Q: The target is a flavodoxin domain-containing protein from Lactococcus lactis.

Target sequence: MRTLIAYAGKTGNTAKCARKLAIHLNQVTLVDLNAEVVNPKDFDAVIVASPVYSHKFERSVGSFLKKYQEILQTKPFAAFVTMVEYDSFTKVIKKEIAEPLRKKAVAIANFGGEVNNSTPFN

Starting nanobody, numbered sequentially along the chain: EVQLVESGGGLVQAGGSLRLSCAASGSLANVVMLGWYRQAPGKQRVVVASIIPGMALNYSNSVKGRFTISRDNAKNTVYLQMNSLKPEDTAVYYCWLLGVSLGEYWGQGTQVTVSS

This is the structural model for those sequences.
């Protein structure tokens, strides 16, 4: 099983979280969407990871989700964010991930360091 | 604090089967990833199988088609079904879990010995 981890940020918490996930996967490709392009068609499963600033995903992650929305719905999909405005988590997810993809996602969670909150969507 | 307890290890002949269990207890954070590692004598601990709940499973090439990871959400337990066992599968097997706070939790391990 080939897994794509597509994230934004070179040196932030999101990159750190993405790398921590990748260590525990055998067949993983880790891509910084600010530095490279990637087509999720080539993978069996897709994870996106993004910081949230001003209730938005990093632009490259938002663009990736919009561009590949239909392909992503055909694959196991998870989204992880790093954000400090914990009460806004559900609102941001509903705004930034289109409903068909959001409902199919197997996991959507906040990787905020001290945050112990994962709002259920299913 | 989360505690992981493995069970189901033992001695088995080549070609045999074992099922390992990992029960999670304590104050469990939301689980992001879980899996099984193994460490053969004198070797580094390596991933055997890992899962993000609801996603497709990842297996090392040496165990594909022989090992199956699964979970029972009601019992808060993860399993490793090991079929067609080989002497090279001999190792200490560790259950492992990653929470949303990026906390990593490891079991104490269970010995699996496969005799020829």
């Amino acid at each position: 099983m080939r897994t794509l981890i597509a994230y934004a940020g070179k040196t932030g918490n999101t990159a750190k979280c993405a790398r921590k996930l990748a260590i525990h996967l055998n067949q993983v490709t880790l891509v910084d969407l600010n530095a490279e392009v990637v087509n999720p068609k080539d993978f069996d499963a897709v994870i996106v990871a993004s910081p949230v600033y001003s209730h938005k995903f990093e632009r490259s992650v938002g663009s990736f989700l919009k561009k590949y929305q239909e392909i992503l719905q055909t694959k196991p999909f998870a989204a992880f964010v790093t954000m400090v405005e914990y009460d806004s988590f559900t609102k941001v997810i509903k705004k930034e991930i289109a409903e068909p993809l959001r409902k199919k996602a197997v996991a959507i969670a906040n990787f905020g360091g001290e945050v112990n909150n994962s709002t259920p969507f299913n | 604090e989360v505690q992981l307890v493995e069970s189901g290890g033992g001695l088995v002949q080549a070609g045999g089967s074992l099922r390992l269990s990992c029960a999670a207890s304590g104050s469990l954070a939301n689980v992001v990833m879980l899996g099984w590692y193994r460490q053969a004598p004198g070797k580094q601990r390596v991933v055997v199988a890992s899962i993000i709940p609801g996603m497709a499973l990842n297996y090392s090439n040496s165990v594909k088609g022989r090992f199956t990871i699964s979970r029972d959400n009601a019992k808060n337990t993860v399993y490793l079904q090991m079929n067609s066992l080989k002497p090279e599968d001999t190792a200490v097997y560790y259950c492992w879990l990653l929470g949303v706070s990026l906390g990593e939790y490891w079991g104490q391990g269970t010995q699996v010995t496969v005799s020829s």

A: All structures and binding outcomes discussed here are computed predictions, not measurements.

Q: How does N30S/L57I/V100F/L102G fare? In the binder's CDR3, Leu102 rests against the target's Cys17, Lys20 and Phe111 and makes a backbone hydrogen bond to Lys20, while Val100 grazes the area around Phe111. Leu57 brushes the target's Met1, and Asn30 has no steady partner.

A: It ranks worse than the parent sequence and cannot be placed reliably on the target. Removing the Leu102 side chain plausibly costs hydrophobic contact, but any of the substitutions could contribute.

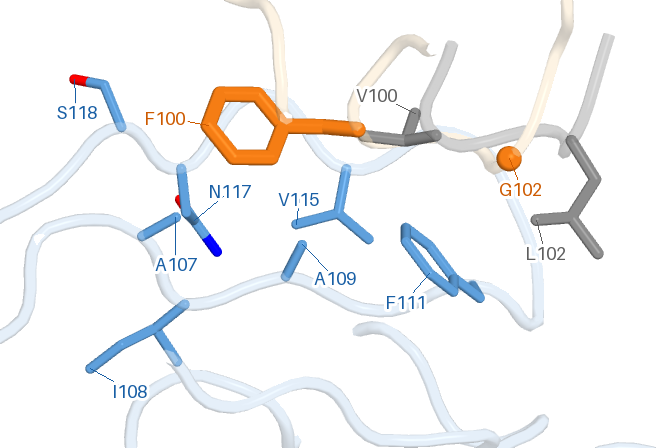
V100F/L102G near the target's Ala109, Phe111 and Val115, with old side chains gray, new ones orange and target residues blue. These views use one predicted model apiece and draw its polar contacts as dashes; some don't hold up in repeat predictions, and the text doesn't count them.

Q: What about M55R? Met55, in CDR2, lies against the target's Ile47, Pro76, Phe77 and Val106.

A: Predicted affinity is lower, and the binding geometry becomes uncertain. That patch is nonpolar, so it probably offers arginine nothing to offset the cost of burying a charge.

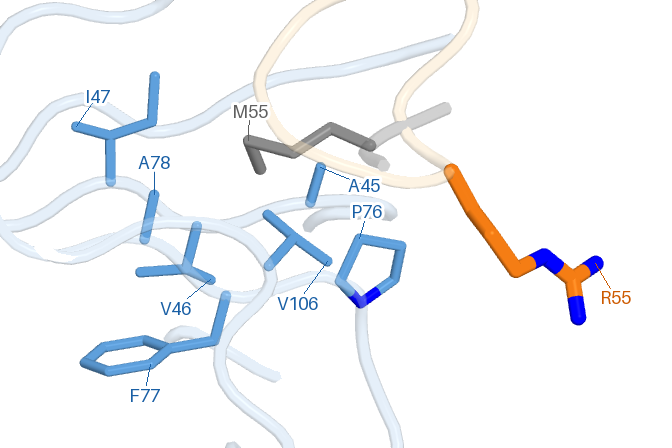
M55R beside the target's Ile47, Pro76, Phe77 and Val106.

Q: In N58L/L102R, CDR2's Asn58 contacts the target's Leu25, and Leu102 covers Cys17, Lys20 and Phe111. What happens?

A: The pair is computed to be unfavorable, with no dependable placement. Arginine may be repelled by the target's Lys20, and leucine lacks asparagine's ability to hydrogen-bond, but the effects cannot be separated.

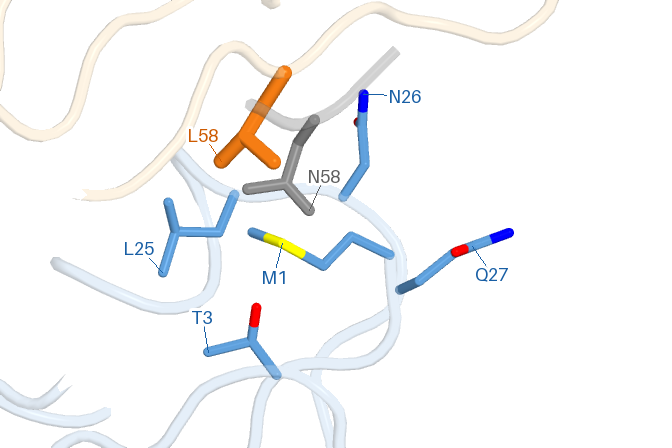
N58L near the target's Leu25, Asn26 and Gln27.

Q: And P53G/V100L? Pro53 in CDR2 only skims the target's Val106, and Val100 lightly touches Ala109, Asn110, Phe111 and Val115.

A: The modelled interface improves, and this mutant becomes the parent sequence. Leu100 reaches the target's Glu114, Gly53 brushes Val106 and Asn117, and the binder's Met55 loses Phe77. A longer side chain at 100 or a more flexible CDR2 could be responsible.

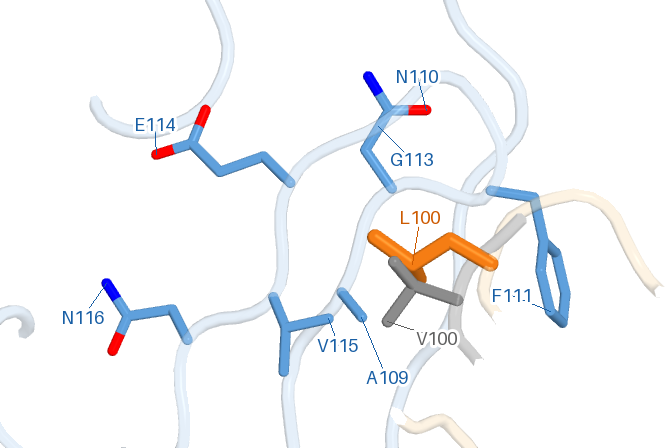
V100L near the target's Phe111, Glu114 and Val115.

Q: What does G54R do? Gly54, in CDR2, makes only glancing contact with the target's Val106.

A: The modelled interaction gets stronger, so Arg54 is carried forward. It hydrogen-bonds to the backbone of the target's Lys104 and Ala105, leans on Val106, and forms a backbone-to-backbone hydrogen bond with that valine. The gain may come from settling against Val106 and need not depend on the charge.

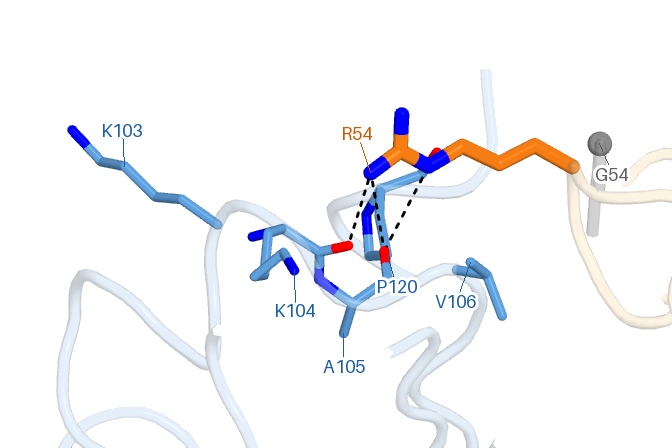
G54R beside the target's Lys104, Ala105 and Val106.

Q: How about N30D/R54S/L57F/E104Y? In the parent sequence, Asn30 hydrogen-bonds to the target's Asn116, Arg54 holds Lys104 through Val106, and Leu57 contacts Met1. The binder's Glu104, in CDR3, forms a salt bridge with Lys20 and a hydrogen bond with His24.

A: It ranks far worse. Tyr104 lies against the target's His24 but makes neither polar interaction, and framework Tyr37 also loses its bond to His24, although the binder's Val47 gains contact with His24 and Asn26. Asp30 has no steady partner, Ser54 keeps only the backbone bond to Val106, and Phe57 hardly reaches Met1. Disruption around Lys20 and His24 is a likely cause, though not an isolated one.

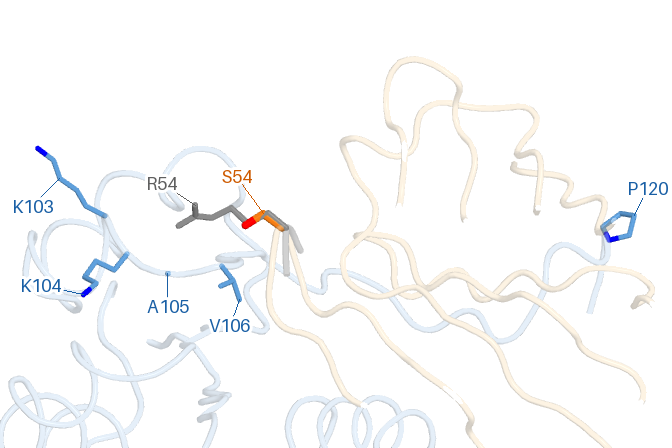
R54S beside the target's Lys104, Ala105 and Val106.

Q: What comes of N30K/R54P/Y59W/L102W? Tyr59, in CDR2, just grazes the target's Asn26, while Asn30 bonds to Asn116, Arg54 holds Lys104 through Val106, and Leu102 covers Cys17, Lys20 and Phe111.

A: Predicted affinity is lower. The binder shifts, with Trp59 spreading across the target's Met1, Leu25, Ile47, Pro76 and their neighbors and hydrogen-bonding to Thr3. Trp102 keeps the leucine's partners, but positions 30 and 54 lose their hydrogen bonds, and the binder's Asn58 leaves Leu25. Proline has no backbone NH to donate, which may matter at 54. A broad new contact apparently need not pay for those it displaces.

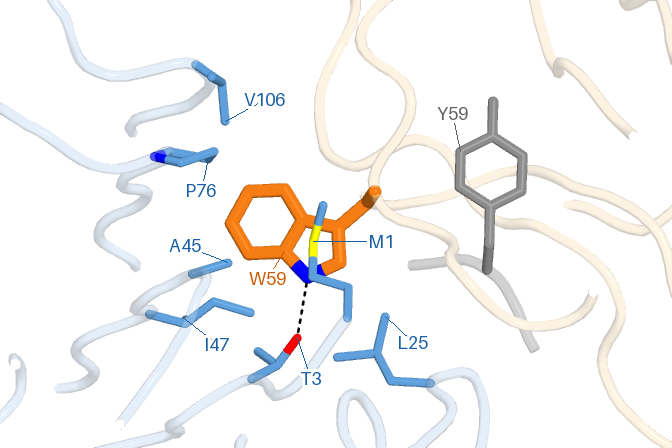
Y59W among the target's Met1, Thr3, Leu25 and Ile47, with the old binder laid onto the new pose.

Q: And G99E, at a CDR3 glycine with no steady target contact?

A: This ranks better and becomes the parent sequence. Glu99 itself only brushes the target's Phe111, but the binder's Leu100 now rests on Phe111 and Leu102 reaches Lys16. The effect may be indirect, since replacing glycine restricts the shapes a loop can take.

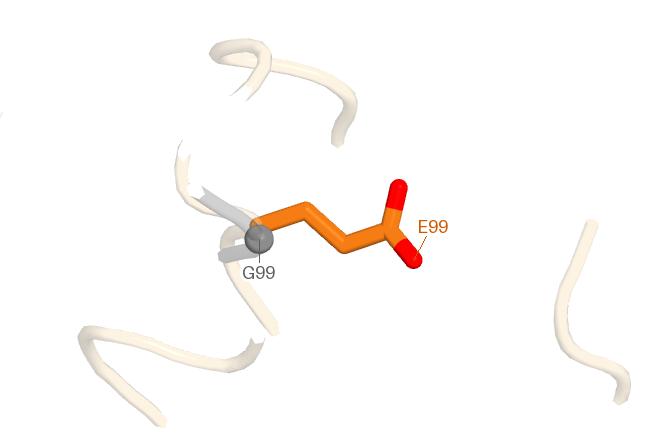
G99E, with no target residue close enough to be drawn.

Q: What about L28F/M55G/A56L/L57I? Met55 now contacts the target's Pro76 and Val106, and Leu57 contacts Met1 and Pro76. Leu28 and Ala56 have no steady partners.

A: Predicted affinity is higher, and all of these substitutions are carried forward. Leu56 nestles against the target's Ala45, Ile47, Pro76 and Val106, while Gly55 and Ile57 retain only faint contacts. Phe28 stays off the target, and the binder's Leu102 loses Lys16. Leucine seems to take over the nonpolar patch from methionine, although no mutant tests it alone.

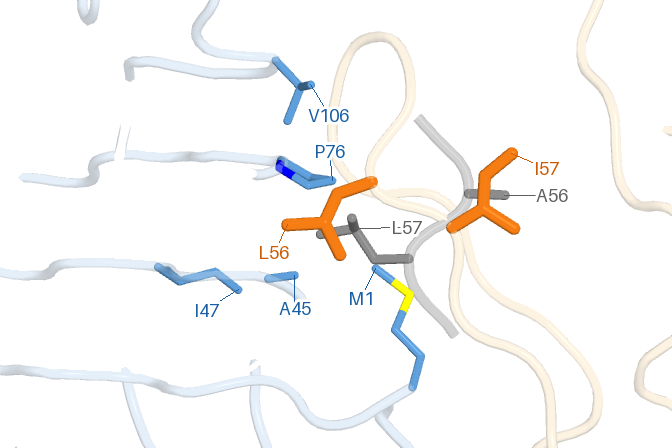
A56L/L57I near the target's Met1, Ala45, Ile47, Pro76 and Val106, with the old binder laid onto the new pose.

Q: What does V31A do? Val31, in CDR1, makes no lasting contact with the target.

A: It ranks about the same, and the parent sequence stays. Ala31 has no partner either, so trimming this side chain probably costs the interface little.

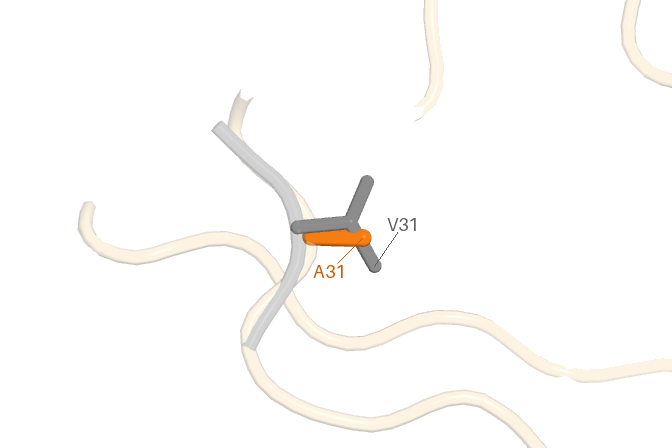
V31A, with no target residue near enough to be shown.

Q: And V32N next door, where the valine sits against the target's Phe80 and Phe111?

A: The modelled interface deteriorates. Asn32 keeps Phe80 but loses Phe111. A polar amide is probably a poor match for these aromatic rings, even at much the same size as valine.

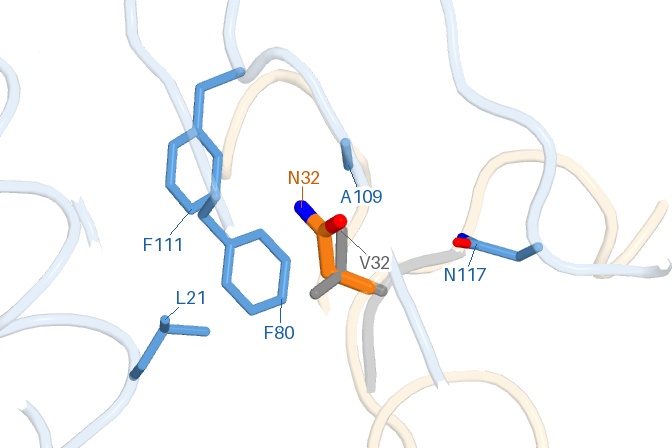
V32N beside the target's Phe80 and Phe111.

Q: How does S50E fare? Ser50, in CDR2, hydrogen-bonds to the backbone of the target's His24.

A: Predicted affinity is far lower, and no reliable arrangement emerges. Glutamate is longer, charged and unable to donate a hydrogen bond as serine does, so it likely both crowds the site and breaks that link.

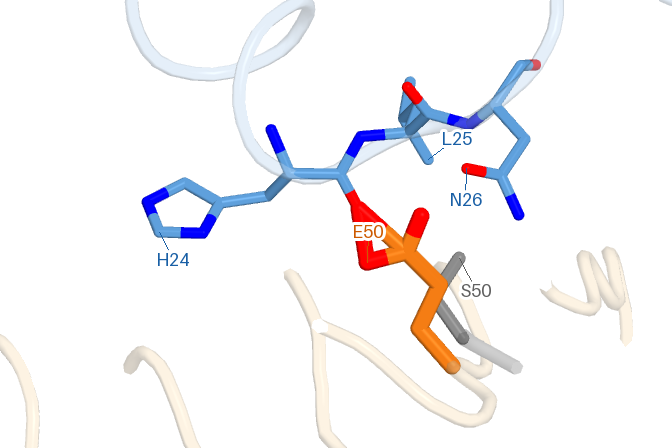
S50E beside the target's His24, Leu25 and Asn26.

Q: What about L100I? Leu100 currently lies against the target's Ala109 and Phe111.

A: The modelled interaction is essentially unchanged, so leucine stays. Ile100 keeps Ala109, trades Phe111 for Asn110 and Ser118, and adds a backbone hydrogen bond with Gly112, while the binder's Leu102 slips off Lys20. The gains and losses seem to cancel.

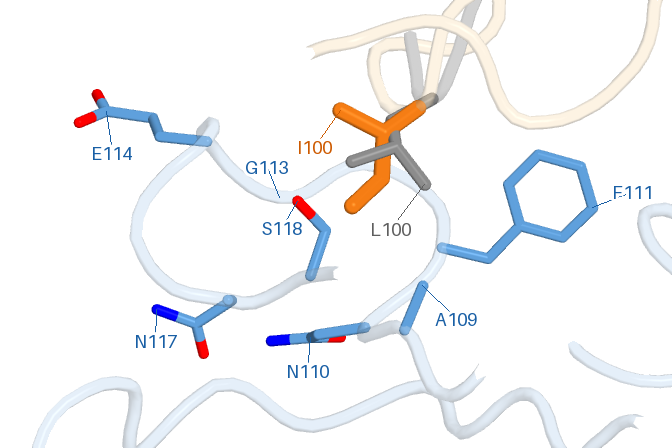
L100I near the target's Ala109, Asn110, Phe111 and Ser118.

Q: And L102F/G103A? Leu102 covers the target's Cys17, Lys20 and Phe111, and Gly103 has no steady partner.

A: Predicted affinity stays about level, and the parent sequence is kept. Phe102 retains those contacts and extends to the target's Lys16 and Gly112, while Ala103 remains unengaged. There appears to be room for a ring here, but no evident reward.

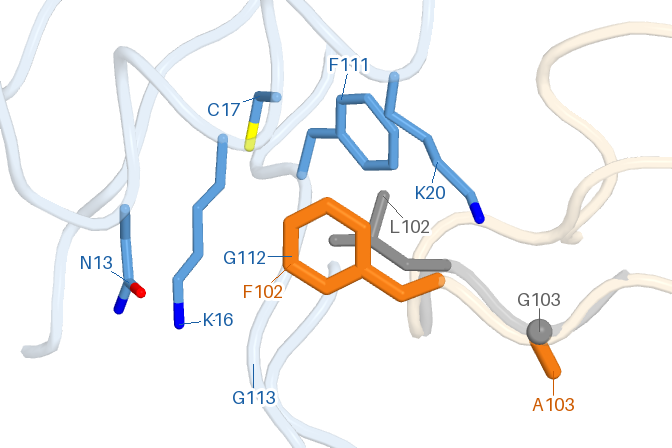
L102F/G103A near the target's Lys16, Cys17, Lys20 and Phe111.

Q: What happens with I52Q? Ile52, in CDR2, sits against the target's Leu25 and Phe80.

A: It is computed to be highly unfavorable, and the binder's position becomes uncertain. Glutamine would put an amide among nonpolar side chains, probably without hydrogen-bonding partners to replace the water it sheds.

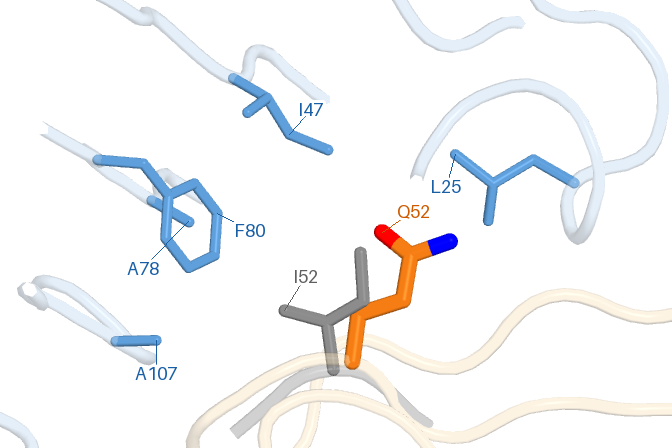
I52Q near the target's Leu25, Ile47 and Phe80, with the mutant laid onto the earlier design's pose.

Q: What about R54A? Arg54 now bonds to the backbone of the target's Ala105, and both leans on Val106 and pairs with its backbone.

A: The ranking hardly moves, and arginine stays. Ala54 loses the Ala105 bond but keeps both interactions with Val106. This suggests that they matter more than the long, charged side chain.

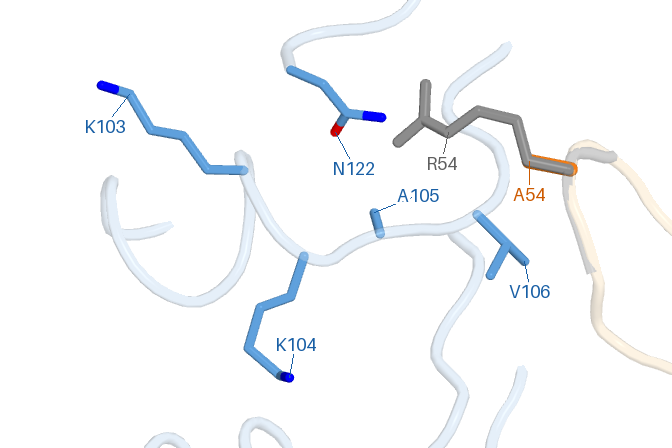
R54A beside the target's Ala105 and Val106.

Q: How does S50G/R54P/L98T/S101I fare? Ser50 bonds to the backbone of the target's His24, and Arg54 holds Ala105 and Val106. In CDR3, Leu98 rests against Lys20 and Ser101 has no steady contact.

A: The modelled interaction gets much weaker, with no trustworthy placement. Glycine removes the Ser50 hydroxyl, proline likely prevents backbone pairing with the target's Val106, and threonine offers Lys20 less nonpolar surface. Their shares of the loss are unknown.

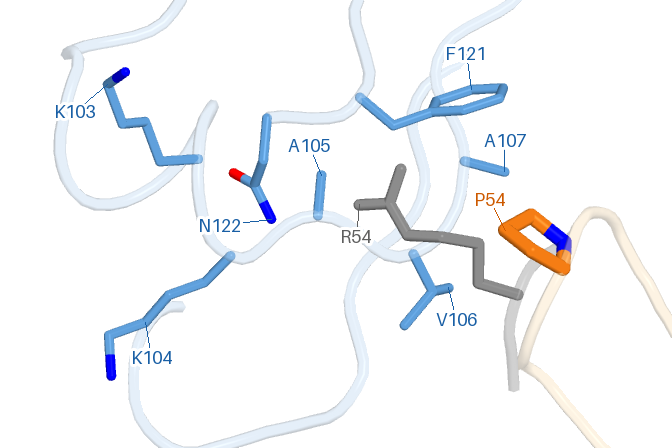
R54P near the target's Ala105, Val106 and Ala107.

Q: Which design is best overall?

A: It is the one carrying L28F/P53G/G54R/M55G/A56L/L57I/G99E/V100L, which ranks far better than the start and has a confidently predicted interface.

Its sequence is: EVQLVESGGGLVQAGGSLRLSCAASGSFANVVMLGWYRQAPGKQRVVVASIIGRGLINYSNSVKGRFTISRDNAKNTVYLQMNSLKPEDTAVYYCWLLELSLGEYWGQGTQVTVSS

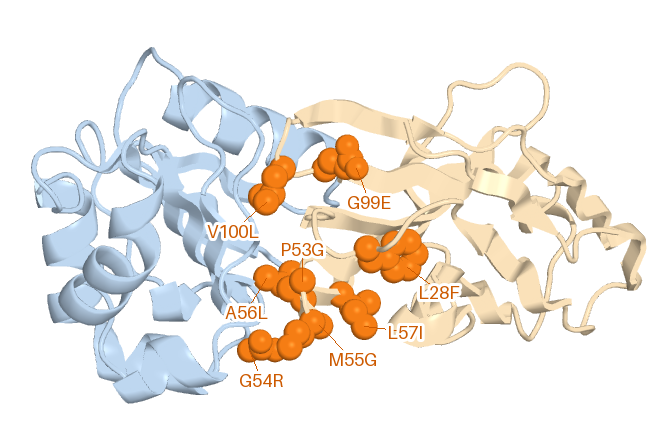
The whole final complex, with the target pale blue, the binder pale orange and side chains that differ from the start as orange spheres.

Q: What does this target want from a binder?

A: The predictions favor nonpolar side chains on its hydrophobic surface: the binder's Val32 against Phe80 and Phe111, Ile52 against Leu25 and Phe80, and Leu56 against Ala45, Ile47, Pro76 and Val106. In CDR3, leucine or isoleucine suits position 100, and leucine or phenylalanine suits 102. Glutamate is preferred to glycine at 99, perhaps for loop shape.

They also favor keeping the network around the target's Lys20 and His24. The binder's Ser50 bonds to the His24 backbone, Tyr37 bonds to His24, and Glu104 links both residues, while the untested Met33 and Trp96 lie against His24 and Leu98 against Lys20. The binder's Asn58 bonds to Asn26, and position 54 pairs with the Val106 backbone, where alanine serves about as well as arginine.

The clearest things to avoid are polar residues at 32 and 52, glutamate at 50, and a charge facing the Ile47 and Pro76 patch. Proline at 54, glycine or arginine at 102, and loss of Glu104 also look risky, though each appears only alongside other substitutions.